# A nanobody against a DUF7822 protein

The target is a DUF7822 domain-containing protein from Pseudomonadota, or possibly one domain of it.

Target sequence: MANRSYLFAISHPPASHDDRPLTVSGLSEWAYELPFLYRLLASGDPRLCASLISDTLDGAAVPLHAIASPFEPGLARVQRFADIVKTLPGAQPPPPPPTSVLGKIKSLFGPAEPTGDAARALGDRLDDMLAFLRAHRDRYVLLETLELDVMAEGEPQALKARVEDEIERCRQAGAALDALPADIDQAARVLQAATTHKGEAPLDAFFGLRLDRACDGTPARMADYSLGMYWSDVLYYDLAGGQPDEAGQGVPG

Starting nanobody (the binder): EVQLQASGGGFVQPGGSLRLSCAASGSTSRNFSTGWFRQAPGKEREFVSAISNFLGETSYYADSVKGRFTISRDNSKNTVYLQMNSLRAEDTATYYCAPVRLFFFNPDYDYWGQGTQVTVSS

Modelled complex:
Amino acid sequence: MANRSYLFAISHPPASHDDRPLTVSGLSEWAYELPFLYRLLASGDPRLCASLISDTLDGAAVPLHAIASPFEPGLARVQRFADIVKTLPGAQPPPPPPTSVLGKIKSLFGPAEPTGDAARALGDRLDDMLAFLRAHRDRYVLLETLELDVMAEGEPQALKARVEDEIERCRQAGAALDALPADIDQAARVLQAATTHKGEAPLDAFFGLRLDRACDGTPARMADYSLGMYWSDVLYYDLAGGQPDEAGQGVPG
Amino acid sequence: EVQLQASGGGFVQPGGSLRLSCAASGSTSRNFSTGWFRQAPGKEREFVSAISNFLGETSYYADSVKGRFTISRDNSKNTVYLQMNSLRAEDTATYYCAPVRLFFFNPDYDYWGQGTQVTVSS
């Protein structure tokens, strides 16, 4: 079983596990790690809230935590990040297929071409992501790290401390974006340099990102730090009526 | 690695009842979502029911079993139950339980074990 981080759009931060938001939309899940774009979306004003995943640990009631942040400030940062990244050569469409006999022969024996979503230009993938986020926005984003945290810690205070540390990483992602120059071409150069050389805060929050089609790795290799480009079709719940809505669920029938 | 073991199957007449159990080996107190699946001969495996702590304790059912089956959990025993009432011939299948993903209730592992046989016949 892969332990995941989860990103939701919600109408209000839960005060307890039983304090269900009026609206909840599942946005994304990521195995074993927390991608950069999750942090950036949650960077507006990240605060502790109650986890919606559970309020029990090992059969006992215990306060468990997640992160809530206003959706719109985070979305604005994600939009600006996307605008900057789209000016980079790595976000451009792939070159056309070769038309010469020698070029066609070399393409058959060269490195494997990416397939599926990874074969698309990063700029187009970022546009799809932003359209998805706008279509499913709410008042707050909810970031759930509980499944990851329980892999590392068993004690409630240590679990809470991990969530507080993640809040700080969300703030650092936002601060890093805000530290980029206003001129978009200069911002792109500064960003690209920050991904390859670990500098000082706040720009070190970009270190390890790949800003090309291999941003989240491929079947042949792993990314150093995932950008977070795989977004679900929304599993949508409207709790105002008291039942899960079957539209958009992965559940048969 | 977590293994969930389904048990409690048997032979029943139409209209009868049966209770299945899904028990964990190892440390699974931190498995937040569990699903039941079934497979009849010559058919693909299909979703039956799931239970999660997400949004409070929440239960989900396939349309074909709504109102007849009830999923429940006993955290003190690390066990999930499926109470099957008003059983029909079309409920005949091997039943499996597995950890599931939060969103789509897709199974989260590739090994299903033997499962437990439920046969509904007059």

The site spans the target's N-terminal strands, nearby loops and a helix bearing L146, E147 and V150. Both chains are numbered sequentially, without an antibody numbering scheme. All structures and outcomes here are computed predictions, not laboratory measurements.

Each mutant is made from, and compared with, the working design, the best so far. Every replacement is in the binder.

## CDR3 and CDR1 across the site

What does F105->I do in CDR3, where the phenylalanine rests against target V251?

Result: Predicted binding is weaker, and the working design stays. The mutant cannot be placed reliably on the target, so the cause is unclear.

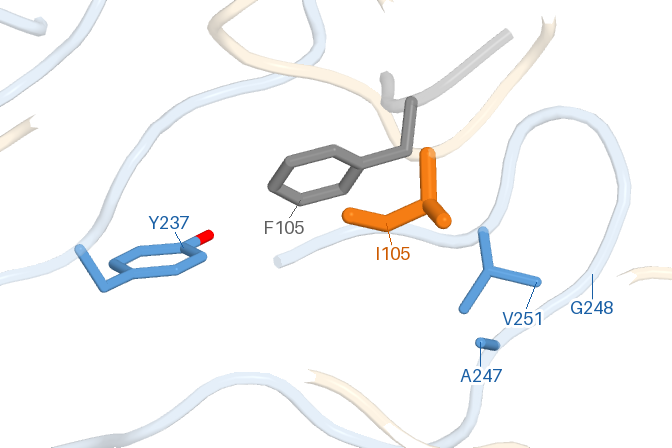
F105->I near target Y237 and V251, with the old side chain gray, the new one orange and target residues blue. Dashes in these pictures mark polar contacts in a single prediction; the text follows the consensus of the predictions, so the two can differ.

What about F32->W with L102->W? F32 in CDR1 lies against target I53, S54, L146 and E147, and L102 in CDR3 against target Y6 and I53.

Result: The pair is predicted to be strongly deleterious and is dropped. No dependable pose emerges. Tryptophan may be too bulky, but neither replacement can be blamed individually.

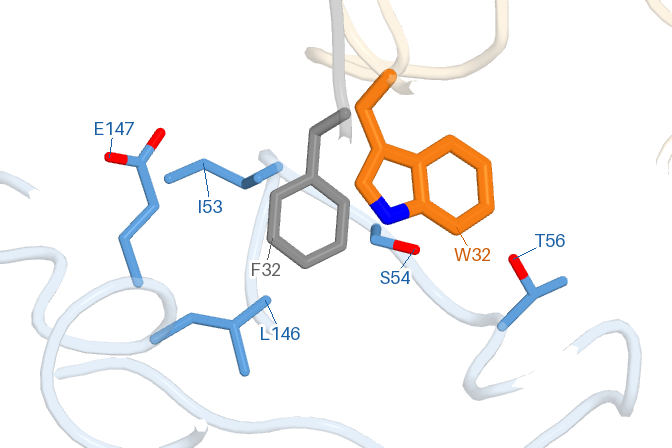
F32->W, laid onto the earlier pose, near target I53, S54, L146 and E147.

How does R101->G fare? This CDR3 arginine forms a salt bridge with target E29 but also presses against the positively charged target R4.

Result: The mutant outperforms in silico and becomes the working design. Glycine makes little contact, but the pose shifts and the backbone of binder L102 and F103 hydrogen-bonds to target E29. Relief from charge repulsion and room for the backbone probably outweigh the lost salt bridge.

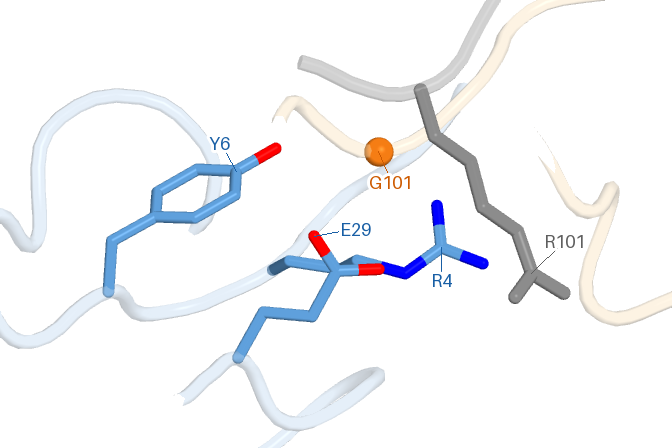
R101->G beside target R4, Y6 and E29.

What follows from N31->H with P99->G? N31 in CDR1 grazes target M1 and A2, while P99 in CDR3 sits against M1.

Result: Predicted binding weakens, so neither is kept. Histidine now leans on target M1, glycine hardly reaches it, and the shifted binder loses contacts with target Y236. Giving up proline may loosen CDR3, though the two effects are not separated.

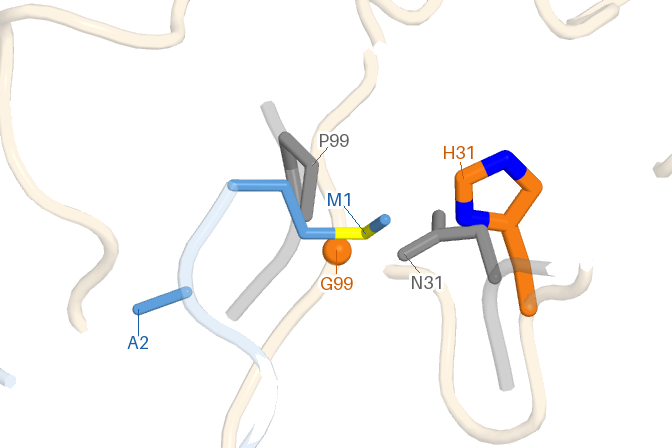
P99->G and N31->H beside target M1 and A2.

## CDR3 at the target's strands

What happens with G101->N, where glycine only brushes target A2, R4, Y6 and E29?

Result: The replacement is predicted to be deleterious, and glycine stays. Asparagine touches target R4 and hydrogen-bonds to E29, but the bonds from the L102 and F103 backbone to E29 disappear. Like arginine, it seems to get in the way of the backbone's approach.

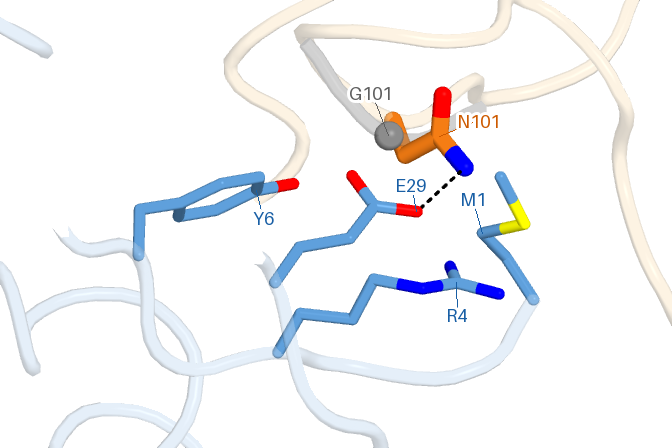
G101->N among target M1, R4, Y6 and E29.

What of F103->W with Y111->F, both in CDR3? F103 covers target Y6, F8, G26, S28, E29 and Y236, and its backbone bonds to E29. Y111 has no consistent partner.

Result: This mutant underperforms in silico and is set aside. Tryptophan retains target F8, G26 and Y236 but loses the rest, while F111 just reaches target M1. The larger ring may lift the loop off E29, although Y111->F could also contribute.

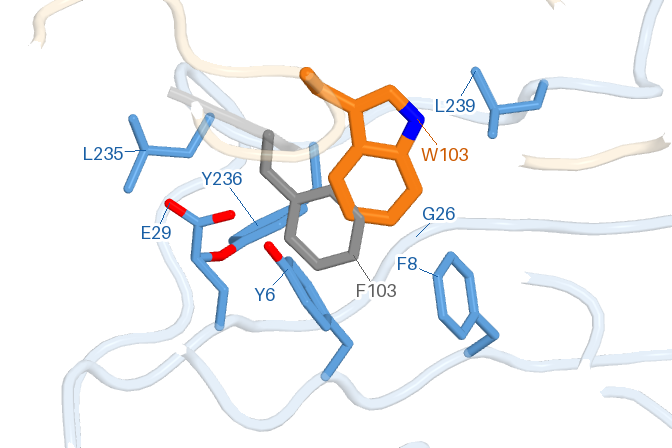
F103->W near target Y6, F8, G26, E29 and Y236.

How does L102->F compare? The leucine contacts target Y6 and I53, and its backbone bonds to target E29 and Y236.

Result: Predicted binding is much weaker, so leucine remains. Phenylalanine keeps these contacts except the Y236 bond, and binder F54 also leaves Y236. Such modest changes do not explain so large a drop.

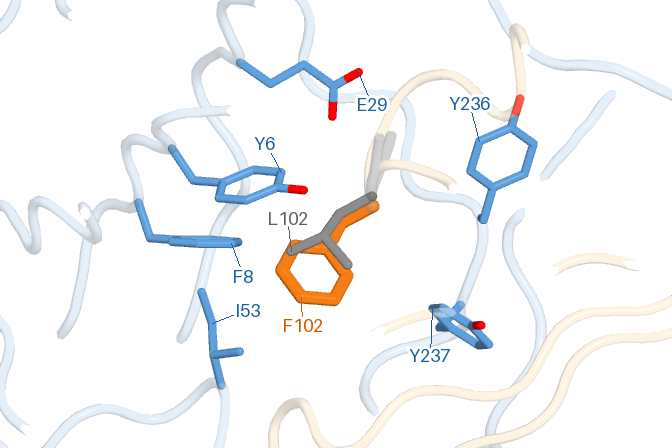
L102->F near target Y6, E29, I53 and Y236.

And F103->L, at the ring that spans target Y6, F8, G26, S28, E29 and Y236?

Result: It is predicted to be beneficial and enters the working design. Leucine gives up target Y6 and Y236 but holds the others, including the backbone bond to E29. Binder D108 gains a hydrogen bond to target Y32. A smaller hydrophobic side chain apparently fits these strands more comfortably.

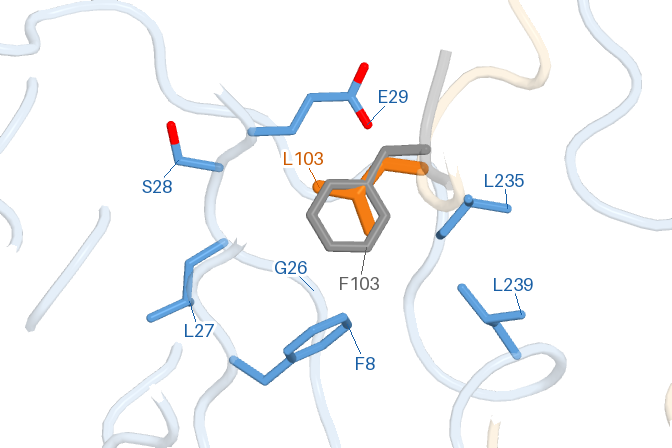
F103->L against target F8, G26, S28 and E29.

## The edges of CDR1 and CDR2

What does S29->F do in CDR1, where serine lightly touches target D58?

Result: The mutant underperforms badly in silico and is discarded. Phenylalanine finds no lasting partner, the pose moves, and binder R30 loses target L57 and its salt bridge to D58. The ring probably disturbs this neighbouring anchor.

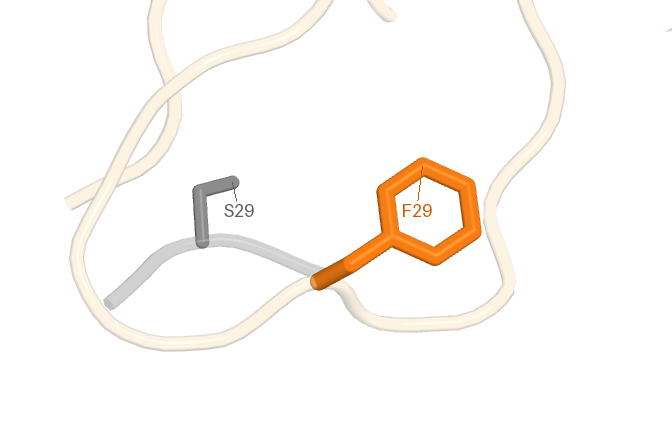
S29->F, with the old binder laid onto the new pose and no target residue close enough to draw.

What about T58->L in CDR2, where threonine makes no regular contact with the target?

Result: Much weaker binding is predicted, and threonine stays. Leucine reaches target Y237, but the binder shifts, and its R30 trades target L57 and D58 for the N-terminus. The new hydrophobic contact seems to come at the expense of a better pose.

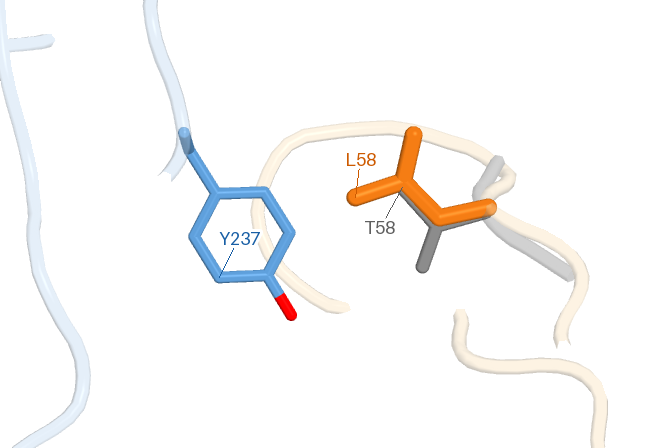
T58->L near target Y237, with the old binder laid onto the new pose.

## CDR3 and CDR1 around target Y6, E29 and M1

How does L102->P fare? The leucine now lies against target Y6 and I53, with a backbone hydrogen bond to Y6.

Result: The replacement is predicted to be highly deleterious and is not kept. Proline touches the same residues, but the Y6 bond vanishes, as does the bond from binder L103 to target E29, and the pose shifts. Its rigid ring and missing backbone NH are plausible causes.

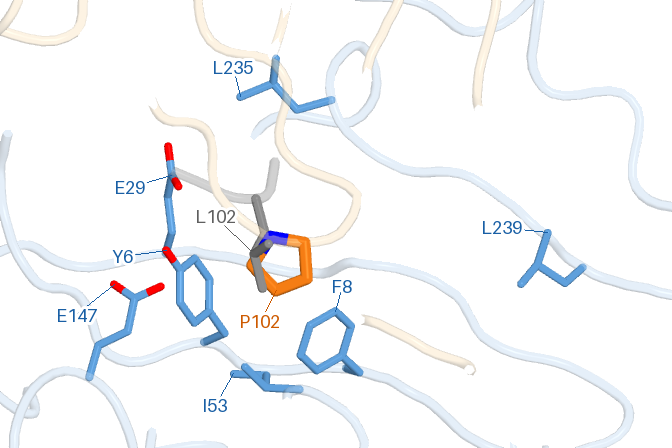
L102->P near target Y6, F8, E29 and I53.

What comes of S33->N with F104->S? S33 in CDR1 has no stable contact, while F104 in CDR3 rests on target E29, S232 and V234.

Result: Predicted binding is stronger, and both join the working design. N33 hydrogen-bonds to target E147, and S104 bonds to target E29 through both backbone and side chain. Each pairs a polar group with a carboxylate, so either or both could account for the gain.

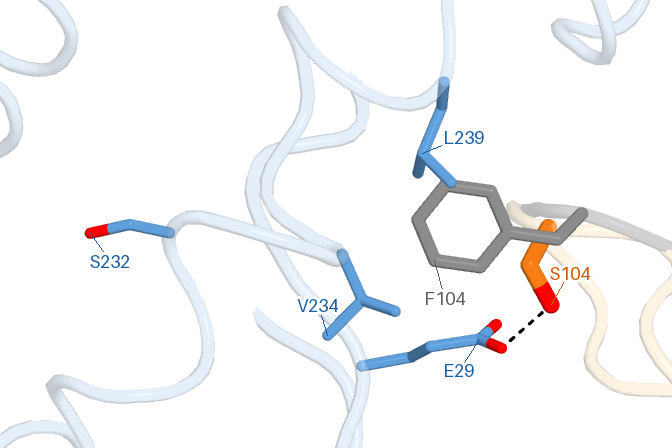
F104->S near target E29, S232 and V234.

What does P99->L change, given that proline sits on target M1 and A2?

Result: The mutant underperforms in silico, leaving proline in place. Leucine keeps only M1, the pose moves, and binder R30 loses its bond to the target's E153 backbone. As with the glycine mutant, the loop may miss proline's stiffness.

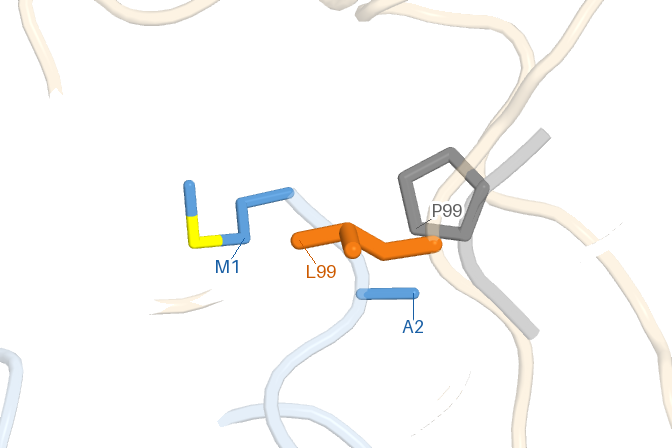
P99->L beside target M1 and A2.

What about S104->I, where serine's backbone and hydroxyl both bond to target E29?

Result: Predicted binding falls, so serine is retained. Isoleucine preserves the backbone bond and lies against target E29 and V234, but has no hydroxyl. This isolated change suggests that a polar partner suits E29 better than hydrophobic packing does.

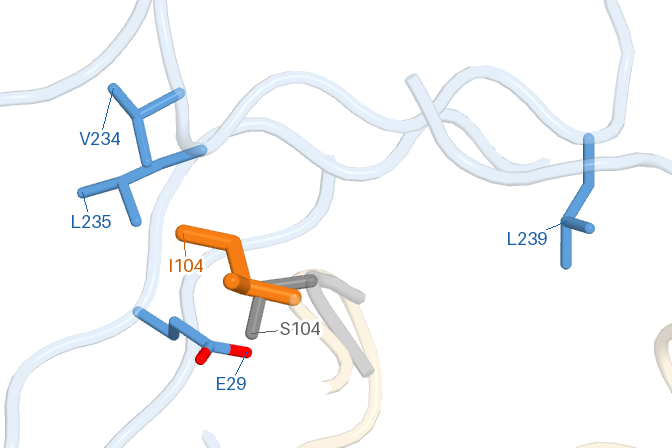
S104->I near target E29 and V234.

## CDR1 at the target's helix

How does F32->L compare, where the ring nestles among target I53, S54, L146, E147 and V150?

Result: It is predicted to be severely deleterious and is dropped. In a shifted pose, leucine contacts only target M1, and binder R30 loses target V150 and E153. Phenylalanine's size and flat shape probably seat CDR1 between loop and helix.

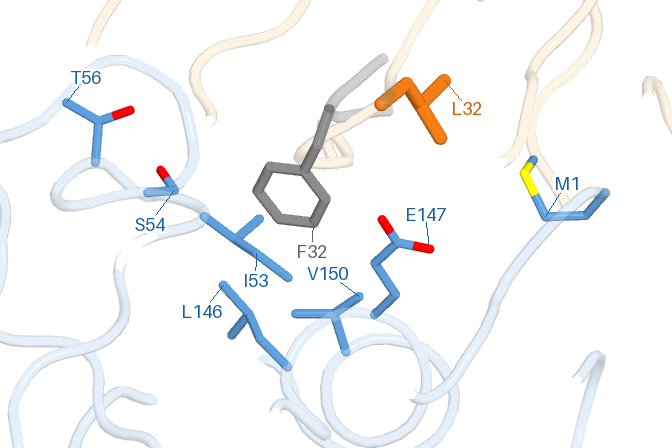
F32->L near target M1, I53, S54, L146 and V150.

What does S29->F do in this working design, where serine hydrogen-bonds to target D58?

Result: Binding is again predicted to weaken, and serine stays. The ring now meets target M1, S54, L146 and V150, but the pose shifts and binder R30 once more loses L57 and the D58 salt bridge. The added packing apparently cannot make up for that anchor.

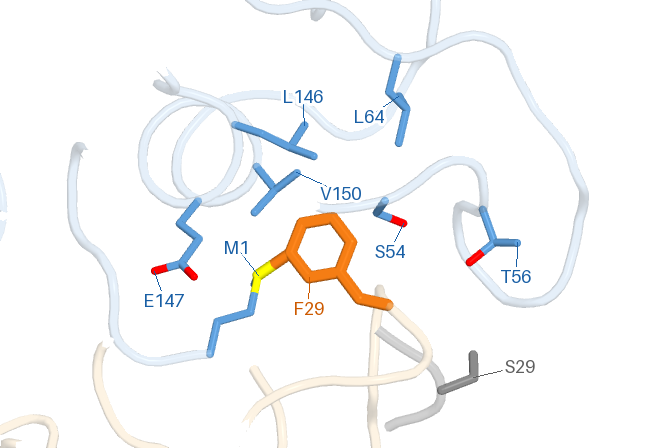
S29->F near target M1, S54, L146 and V150, with the old binder laid onto the new pose.

## What the target wants from a binder

The best design carries S33->N, R101->G, F103->L and F104->S. It far outperforms the starting nanobody in silico, with a confidently modelled interface.

Final sequence: EVQLQASGGGFVQPGGSLRLSCAASGSTSRNFNTGWFRQAPGKEREFVSAISNFLGETSYYADSVKGRFTISRDNSKNTVYLQMNSLRAEDTATYYCAPVGLLSFNPDYDYWGQGTQVTVSS

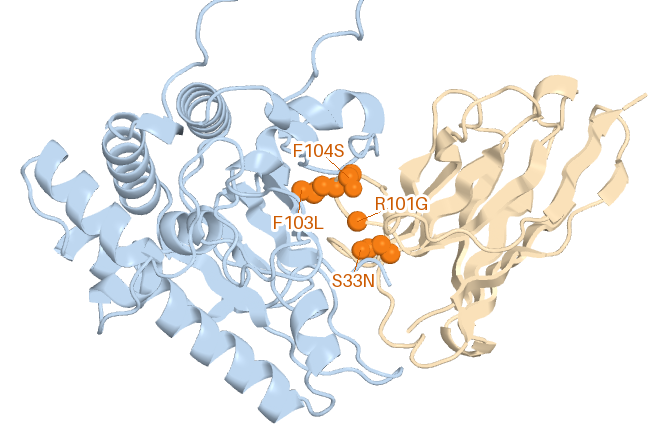
The final complex, with the target pale blue, the binder pale orange and side chains that differ from the start as orange spheres.

In CDR3, the predictions favor a compact loop whose backbone bonds to target Y6 and E29. That means glycine at 101, leucines at 102 and 103 against the strands, and a small polar serine at 104, with P99 resting on the target's N-terminus.

In CDR1, they favor F32 between target I53 and the helix, and a small S29 beside R30, whose salt bridge to target D58 is lost in several poorer mutants. N33 offers target E147 a polar partner, though its own contribution is not isolated. In CDR2, F54 and L55 pack around target L52, but neither is varied.

The predictions argue against positive charge beside target R4, aromatic rings at binder positions 29 and 102, proline at 102, and new hydrophobic contacts that cost the binder its existing hydrogen bonds or salt bridge.